# Substitutions in a minibinder against 2-iminobutanoate/2-iminopropanoate deaminase

The target is 2-iminobutanoate/2-iminopropanoate deaminase.

Target sequence: MADSQHDSHLPRTENPATLSKPGGHYSHVAVANGFVFVSGQLPITPQGDKLSEASFEVQAEQVLANVQAALKGAGSSVAQLVQVRVYIVDVEHWMSFNQIYARWAGEARPARAVVPVPQLHYGFRIEVEATALVAAR

Starting binder sequence: MKKGEVKLKKGKIDYLLYELKKGKYVIIPRYIDKNGKLKSIFSTTIKSKNFVIEVDEKKKKLYLYDKKTKKLLLETYYYDYNQ

Predicted structure:
């Protein structure tokens, strides 16, 4: 009932079934005024497994898969990205992240920041948040 | 961590495999088209690291079967028209 009822003055929030349940008081996705806002995605599998002990590559691939799943669930895509903010633990991973990201993003070139941070929740090495357009086409 | 791939008529599927613990593995398959563009990436867990891969390119489905027991480990769409 609530998911099928949309007030144009309130954002629509979604938690795609292809992602684990949110770990706190937030939704994976909020949609308003033609924009999709993707909450920071962590290296957590759809089944809720935390990959904090996996290599940075595995964690980055999992996070980017989660961002893509969130976009898809909201009727968007990587091609519709407007802004991407990436938080990494340990700046040594900057180069490998860029290689992984470029392959994932393809021709999409959204606004982007990659920010080294001291720590992330549960010992994760990477978190990514994003904003995209709802795909009208 | 292990990597592998399966060549298709129209591109390939490759994957990363990560062991969470004995009997529980994260697999991250990716579909890459014939032009080398990444078309989909997704993640799930499977119960065995020893599997054979079968692909139905017409239905765009990926199947993983345990190599020893022949039990189905994964059945999923590897491509979605919205991507």

All structures and outcomes here are computed predictions, and none has been checked by experiment.

## Lysine in place of Thr44

How does lysine in place of the binder's Thr44 rate for binding? Very harmful, the prediction suggests. Thr44 hydrogen-bonds to the target's Gln47, and the candidate has no reliable bound arrangement. A long, charged side chain probably cannot stand in for the short hydroxyl-bearing one.

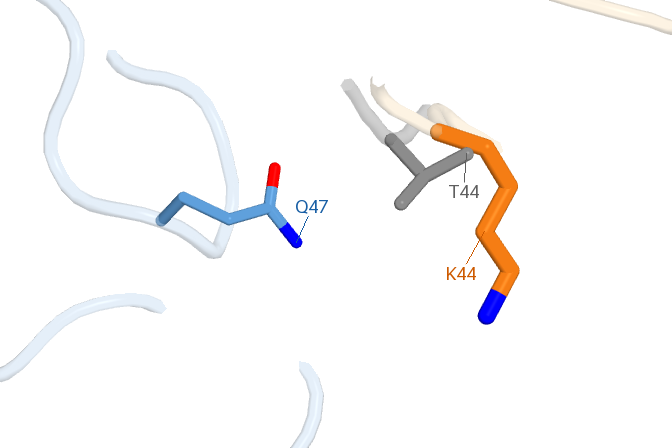
Lysine in place of Thr44 near the target's Gln47, with the old side chain gray, the new one orange and the target blue. In every panel, a dashed line is a polar contact in that particular model; the text follows the consensus of the predictions, so the two can differ.

## Isoleucine in place of Leu38

With isoleucine in place of Leu38, does the binder bind more or less avidly? Less avidly, by prediction. Leu38 rests against the target's Trp104 from a loop, and with isoleucine the docking becomes uncertain. Branching next to the backbone may suit this loop poorly.

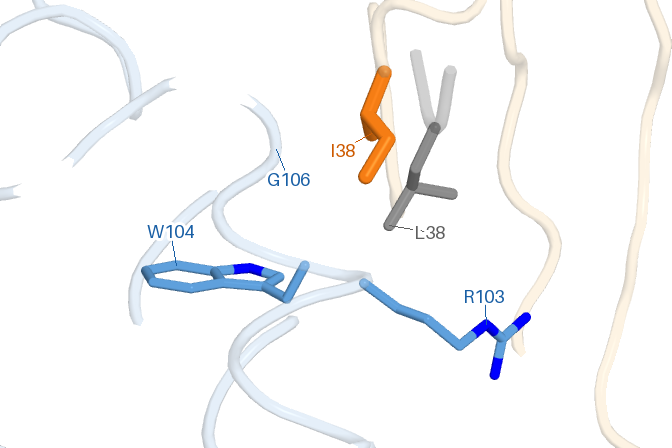
Isoleucine in place of Leu38, with the target's Arg103, Trp104 and Gly106.

## Lysine in place of Leu20, threonine in place of Ser40

Are lysine in place of the binder's Leu20 and threonine in place of its Ser40 favourable or unfavourable? Strongly unfavourable for predicted binding. Leu20 lies against the target's Asp49 and Leu51, while Ser40 only grazes the target's Gln68. The candidate cannot be placed reliably, perhaps because nonpolar packing is lost, though either substitution could contribute.

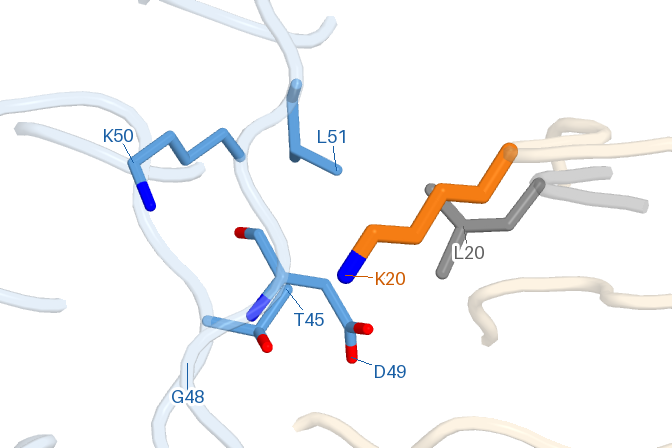
Lysine in place of Leu20, overlaid on the incumbent's pose near the target's Asp49, Lys50 and Leu51.

## Histidine in place of Leu20, glutamate in place of Ser43

Is a binder with histidine in place of Leu20 and glutamate in place of Ser43 a gain, a loss or neutral? A large predicted loss. No dependable complex emerges. The substitutions put at risk both leucine's packing and Ser43's hydrogen bond to the target's Gln62, so the blame cannot be divided.

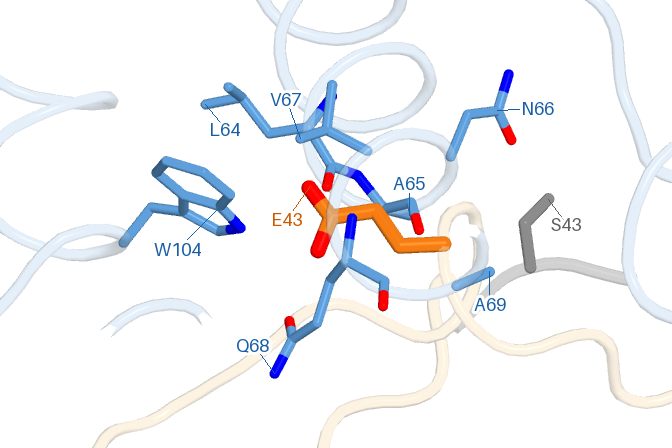
Glutamate in place of Ser43, overlaid on the incumbent's pose near the target's Ala65 and Gln68.

## Alanine in place of Lys24

How does alanine in place of the binder's Lys24 rate? Very harmful to predicted binding. Lys24, on the third strand, forms a salt bridge with the target's Asp49. Alanine has neither the charge nor the reach, which may be why the candidate finds no convincing fit.

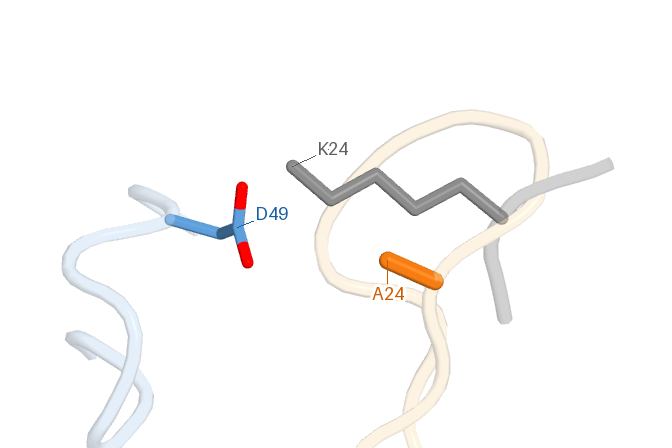
Alanine in place of Lys24, overlaid on the incumbent's pose beside the target's Asp49.

## Glutamine in place of Lys24, leucine in place of Asp80

With glutamine in place of Lys24 and leucine in place of Asp80, does the binder hold on more or less avidly? Much less avidly, as modelled. Its placement becomes uncertain. Asp80, in a loop, only brushes the target's Lys72, so losing the charge that pairs with the target's Asp49 is the likelier cause, consistent with the alanine result.

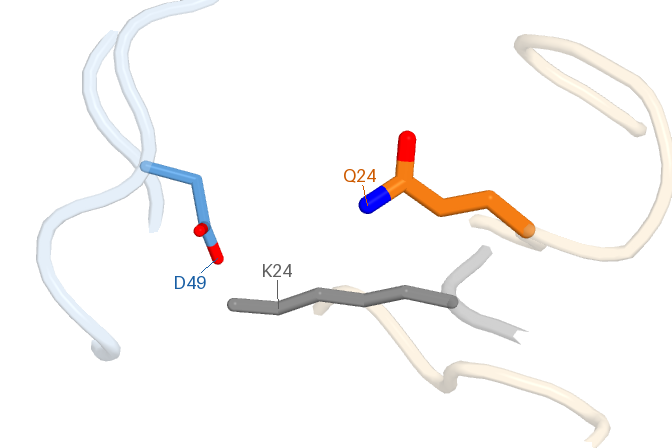
Glutamine in place of Lys24, overlaid on the incumbent's pose beside the target's Asp49.

## Glycine in place of Ser40, arginine in place of Phe42

Are glycine in place of the binder's Ser40 and arginine in place of its Phe42 favourable or unfavourable? Strongly unfavourable, by prediction. The original residues only skim the target's Gln68 and Ala65, respectively, so contacts do little to explain the uncertain docking. Added flexibility or charge might unsettle the fourth strand and the loop after it.

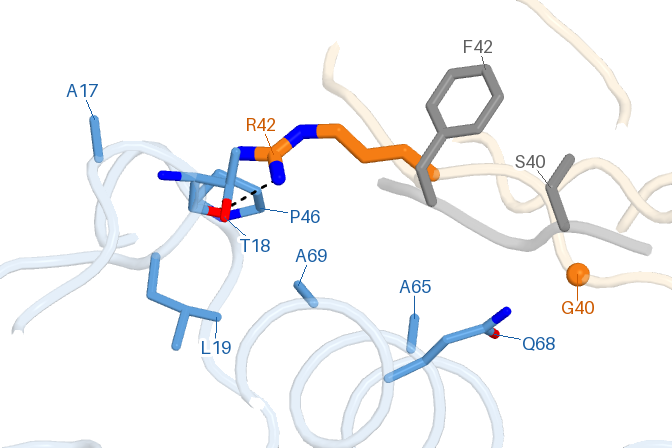
Glycine in place of Ser40 and arginine in place of Phe42, with the target's Pro46, Ala65 and Gln68.

## Proline in place of Tyr18, arginine in place of Ile41

Is a binder with proline in place of Tyr18 and arginine in place of Ile41 a gain, a loss or neutral? A large computed loss. Tyr18 nestles against the target's Leu51, Ala54 and Val58 and hydrogen-bonds to the Ala54 backbone, while Ile41 meets the target's Ala65 and Gln68. The candidate yields no trustworthy complex. Proline may distort its strand, and arginine may crowd the target's helix.

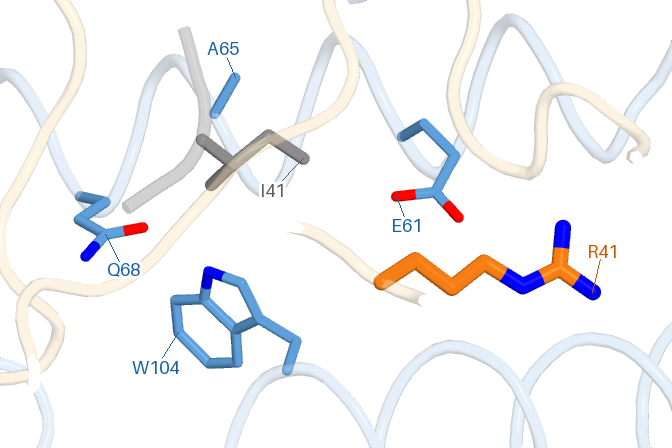
Arginine in place of Ile41, overlaid on the incumbent's pose near the target's Glu61, Ala65, Gln68 and Trp104.

## Histidine in place of Tyr18

How does histidine in place of the binder's Tyr18 rate? Beneficial, the prediction suggests, and this candidate becomes the incumbent. The smaller ring still meets the target's Ala54 and Val58 but gives up Leu51 and the backbone hydrogen bond. The binder's Leu20 also loses touch with Leu51. These losses do not explain the improvement.

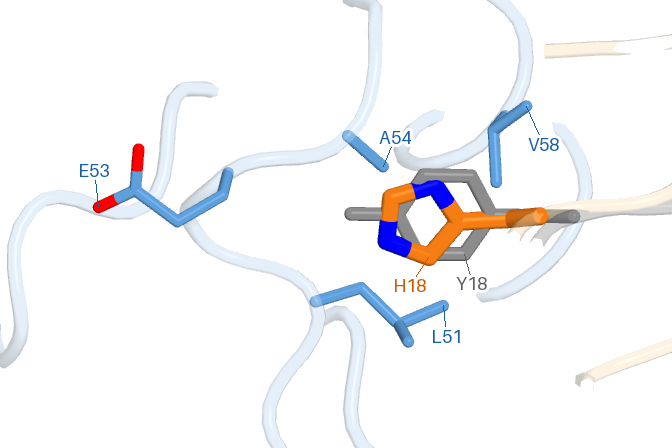
Histidine in place of Tyr18, with the target's Leu51, Glu53, Ala54 and Val58.

## Glutamine in place of Leu38, lysine in place of Val52

With glutamine in place of Leu38 and lysine in place of Val52, does the binder bind more or less avidly? More avidly, by prediction, and both substitutions carry forward. In the incumbent, Leu38 touches the target's Arg103 and Trp104, whereas glutamine keeps only Arg103. Binder position 52, on the sixth strand, has no lasting target contact either way. A polar amide may suit the neighbouring arginine, but neither substitution can take sole credit.

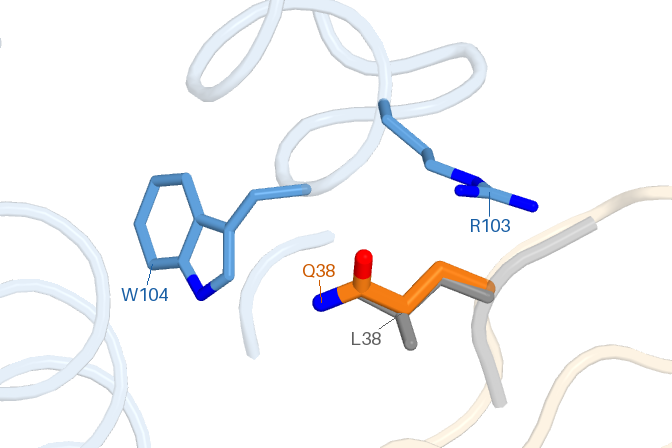
Glutamine in place of Leu38, with the target's Arg103 and Trp104.

## Glutamate in place of Asp14

Is glutamate in place of the binder's Asp14 favourable or unfavourable? Strongly unfavourable, as computed. Neither residue at this second-strand position touches the target consistently. Elsewhere, the binder's Thr45 gains a backbone hydrogen bond to the target's Gln47, and the binder's Met1 leaves the target's Glu57. These shifts do not account for so large a drop.

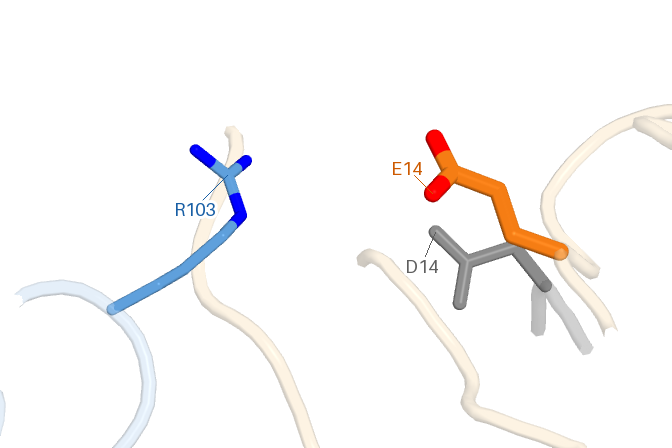
Glutamate in place of Asp14, with the target's Arg103.

## Isoleucine in place of Ser43

Is isoleucine in place of the binder's Ser43 a gain, a loss or neutral? A large predicted loss. Serine hydrogen-bonds to the target's Gln62 from a loop. Isoleucine's side chain cannot do so and adds bulk, which plausibly explains why the candidate has no settled position on the target.

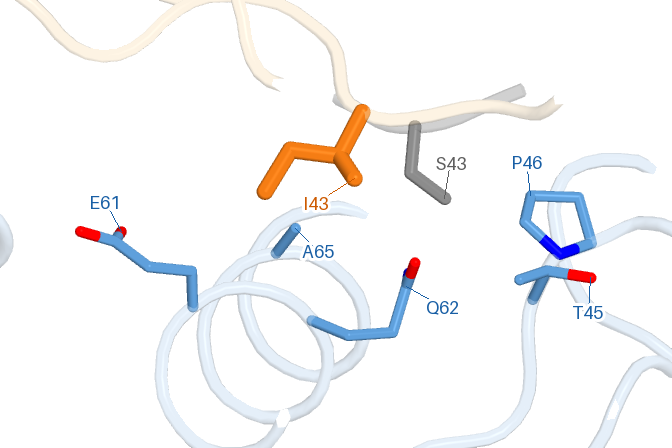
Isoleucine in place of Ser43, with the target's Pro46, Gln62 and Ala65.

## Methionine in place of Val26, leucine in place of Ile28

How do methionine in place of the binder's Val26 and leucine in place of its Ile28 rate? Very harmful to modelled binding. Val26 sits against the target's Thr45, whereas methionine only grazes that residue and others nearby. Leucine keeps Ile28's contact with the target's Glu61 but loses Gln62, and the binder's Leu16 parts from the target's Glu57 and Val58. The third strand may fit best with beta-branched residues, though neither substitution is tested alone.

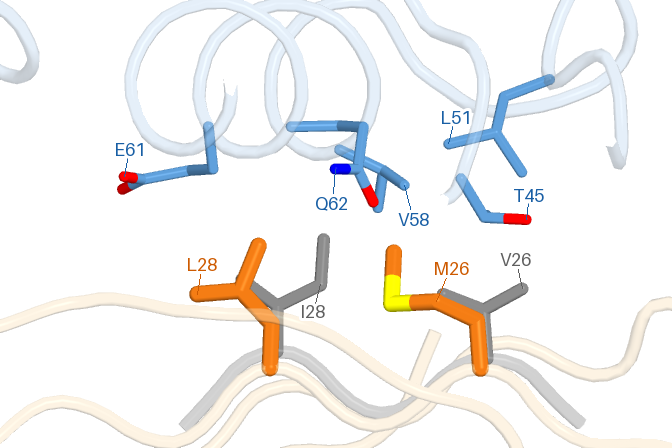
Methionine in place of Val26 and leucine in place of Ile28, with the target's Thr45, Glu61 and Gln62.

## Asparagine in place of Lys10, tyrosine in place of His18

With asparagine in place of Lys10 and tyrosine in place of His18, does the binder bind more or less avidly? More avidly, as predicted, making this the incumbent. Tyrosine recovers the target's Leu51 and the hydrogen bond to the Ala54 backbone. The binder's Ile41 backbone now bonds to the target's Gln68, and the binder's Thr45 gains hydrogen bonds to the target's Gln47, although binder residues Met1 and Leu16 lose some packing.

Binder position 10, in a loop, has no persistent target contact before or after. Since histidine beats tyrosine in the starting background, the gain may depend on asparagine or on the other retained substitutions.

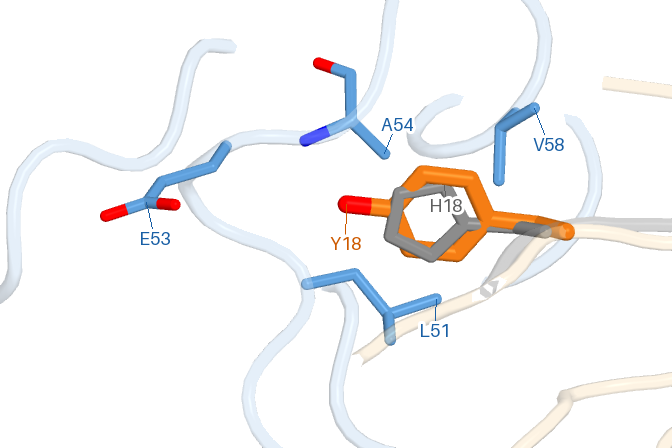
Tyrosine in place of His18, with the target's Leu51, Glu53, Ala54 and Val58.

## Isoleucine in place of Gln38

Is isoleucine in place of the binder's Gln38 favourable or unfavourable? Strongly unfavourable for predicted binding. Isoleucine still touches the target's Arg103, but the backbone hydrogen bond between the binder's Asn82 and the target's Ala79 disappears. Isoleucine also loses to leucine here, suggesting a problem of shape beyond polarity alone.

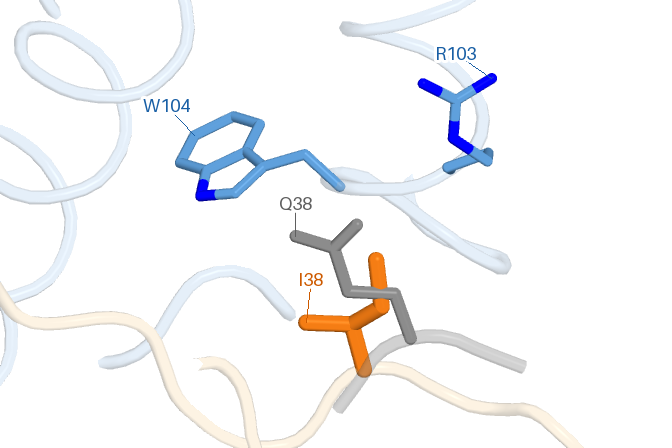
Isoleucine in place of Gln38, with the target's Arg103 and Trp104.

## Lysine in place of Leu20

Is lysine in place of the binder's Leu20, on its own, a gain, a loss or neutral? A large computed loss. Leucine covers the target's Asp49 and Leu51, and without it the docking is unreliable. Although lysine could in principle pair with Asp49, nonpolar packing seems to matter more.

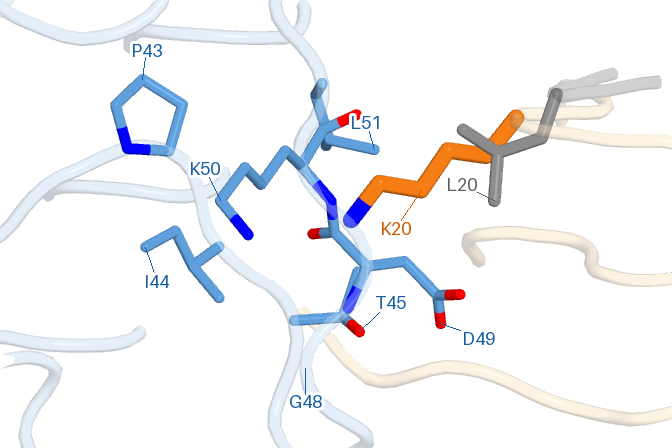
Lysine in place of Leu20, overlaid on the incumbent's pose near the target's Thr45, Asp49 and Leu51.

## Leucine in place of Tyr18

How does leucine in place of the binder's Tyr18 rate? Very harmful, the prediction suggests. Leucine touches the target's Ala54 but loses Leu51, Val58 and the backbone hydrogen bond. The binder's Tyr81 also leaves the target's Gln68 and Lys72, and the binder's Asn82 loses its bond to the target's Ala79. A flat ring, shared by tyrosine and histidine, probably spans this patch better.

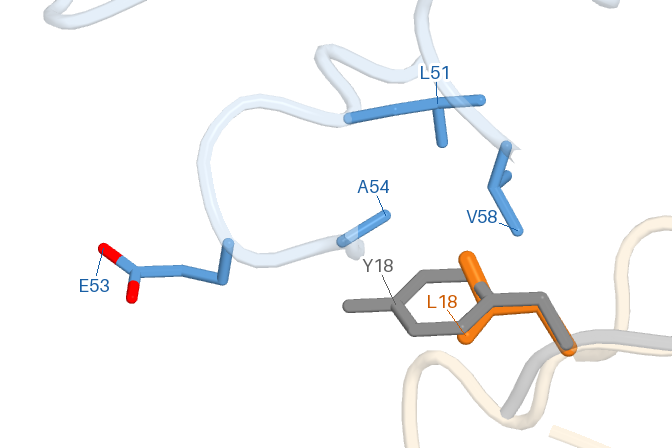
Leucine in place of Tyr18, with the target's Leu51, Glu53, Ala54 and Val58.

## The resulting design

The best design carries asparagine in place of Lys10, glutamine in place of Leu38 and lysine in place of Val52, with Tyr18 restored. It is predicted to bind far better than the starting binder, and its interface is modelled with confidence.

Final binder sequence: MKKGEVKLKNGKIDYLLYELKKGKYVIIPRYIDKNGKQKSIFSTTIKSKNFKIEVDEKKKKLYLYDKKTKKLLLETYYYDYNQ

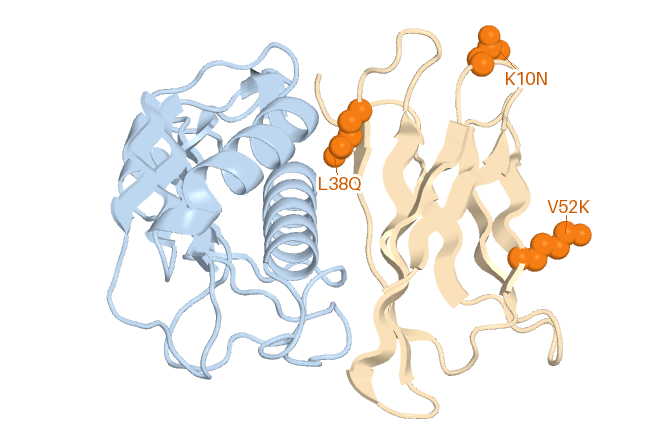
The whole final complex, with the target pale blue, the binder pale orange and side chains that differ from the start as orange spheres.

## What this target wants from a binder

The predictions favour a ring at binder position 18 against the target's Ala54 and Val58, with leucine at 20 and valine and isoleucine at 26 and 28 extending the packing. Around this patch they favour a positive charge at binder position 24 for the target's Asp49, and small hydroxyl side chains at 43 to 45 for the target's Gln62 and Gln47.

The best model also pairs the binder's Lys3 and Arg30 with the target's Glu57 and Glu61, and bonds the backbone of the binder's Tyr81 and Asn82 to the target's Val78 and Ala79, though no candidate alters these positions. Glutamine at binder position 38, beside the target's Arg103, is favoured in company with the binder's Lys52.

The predictions disfavour isoleucine at binder positions 38 or 43, lysine at 20 or 44, leucine at 18 and removal of the charge at 24. They also warn against assuming that a conservative change is safe, since even glutamate in place of Asp14 fares much worse.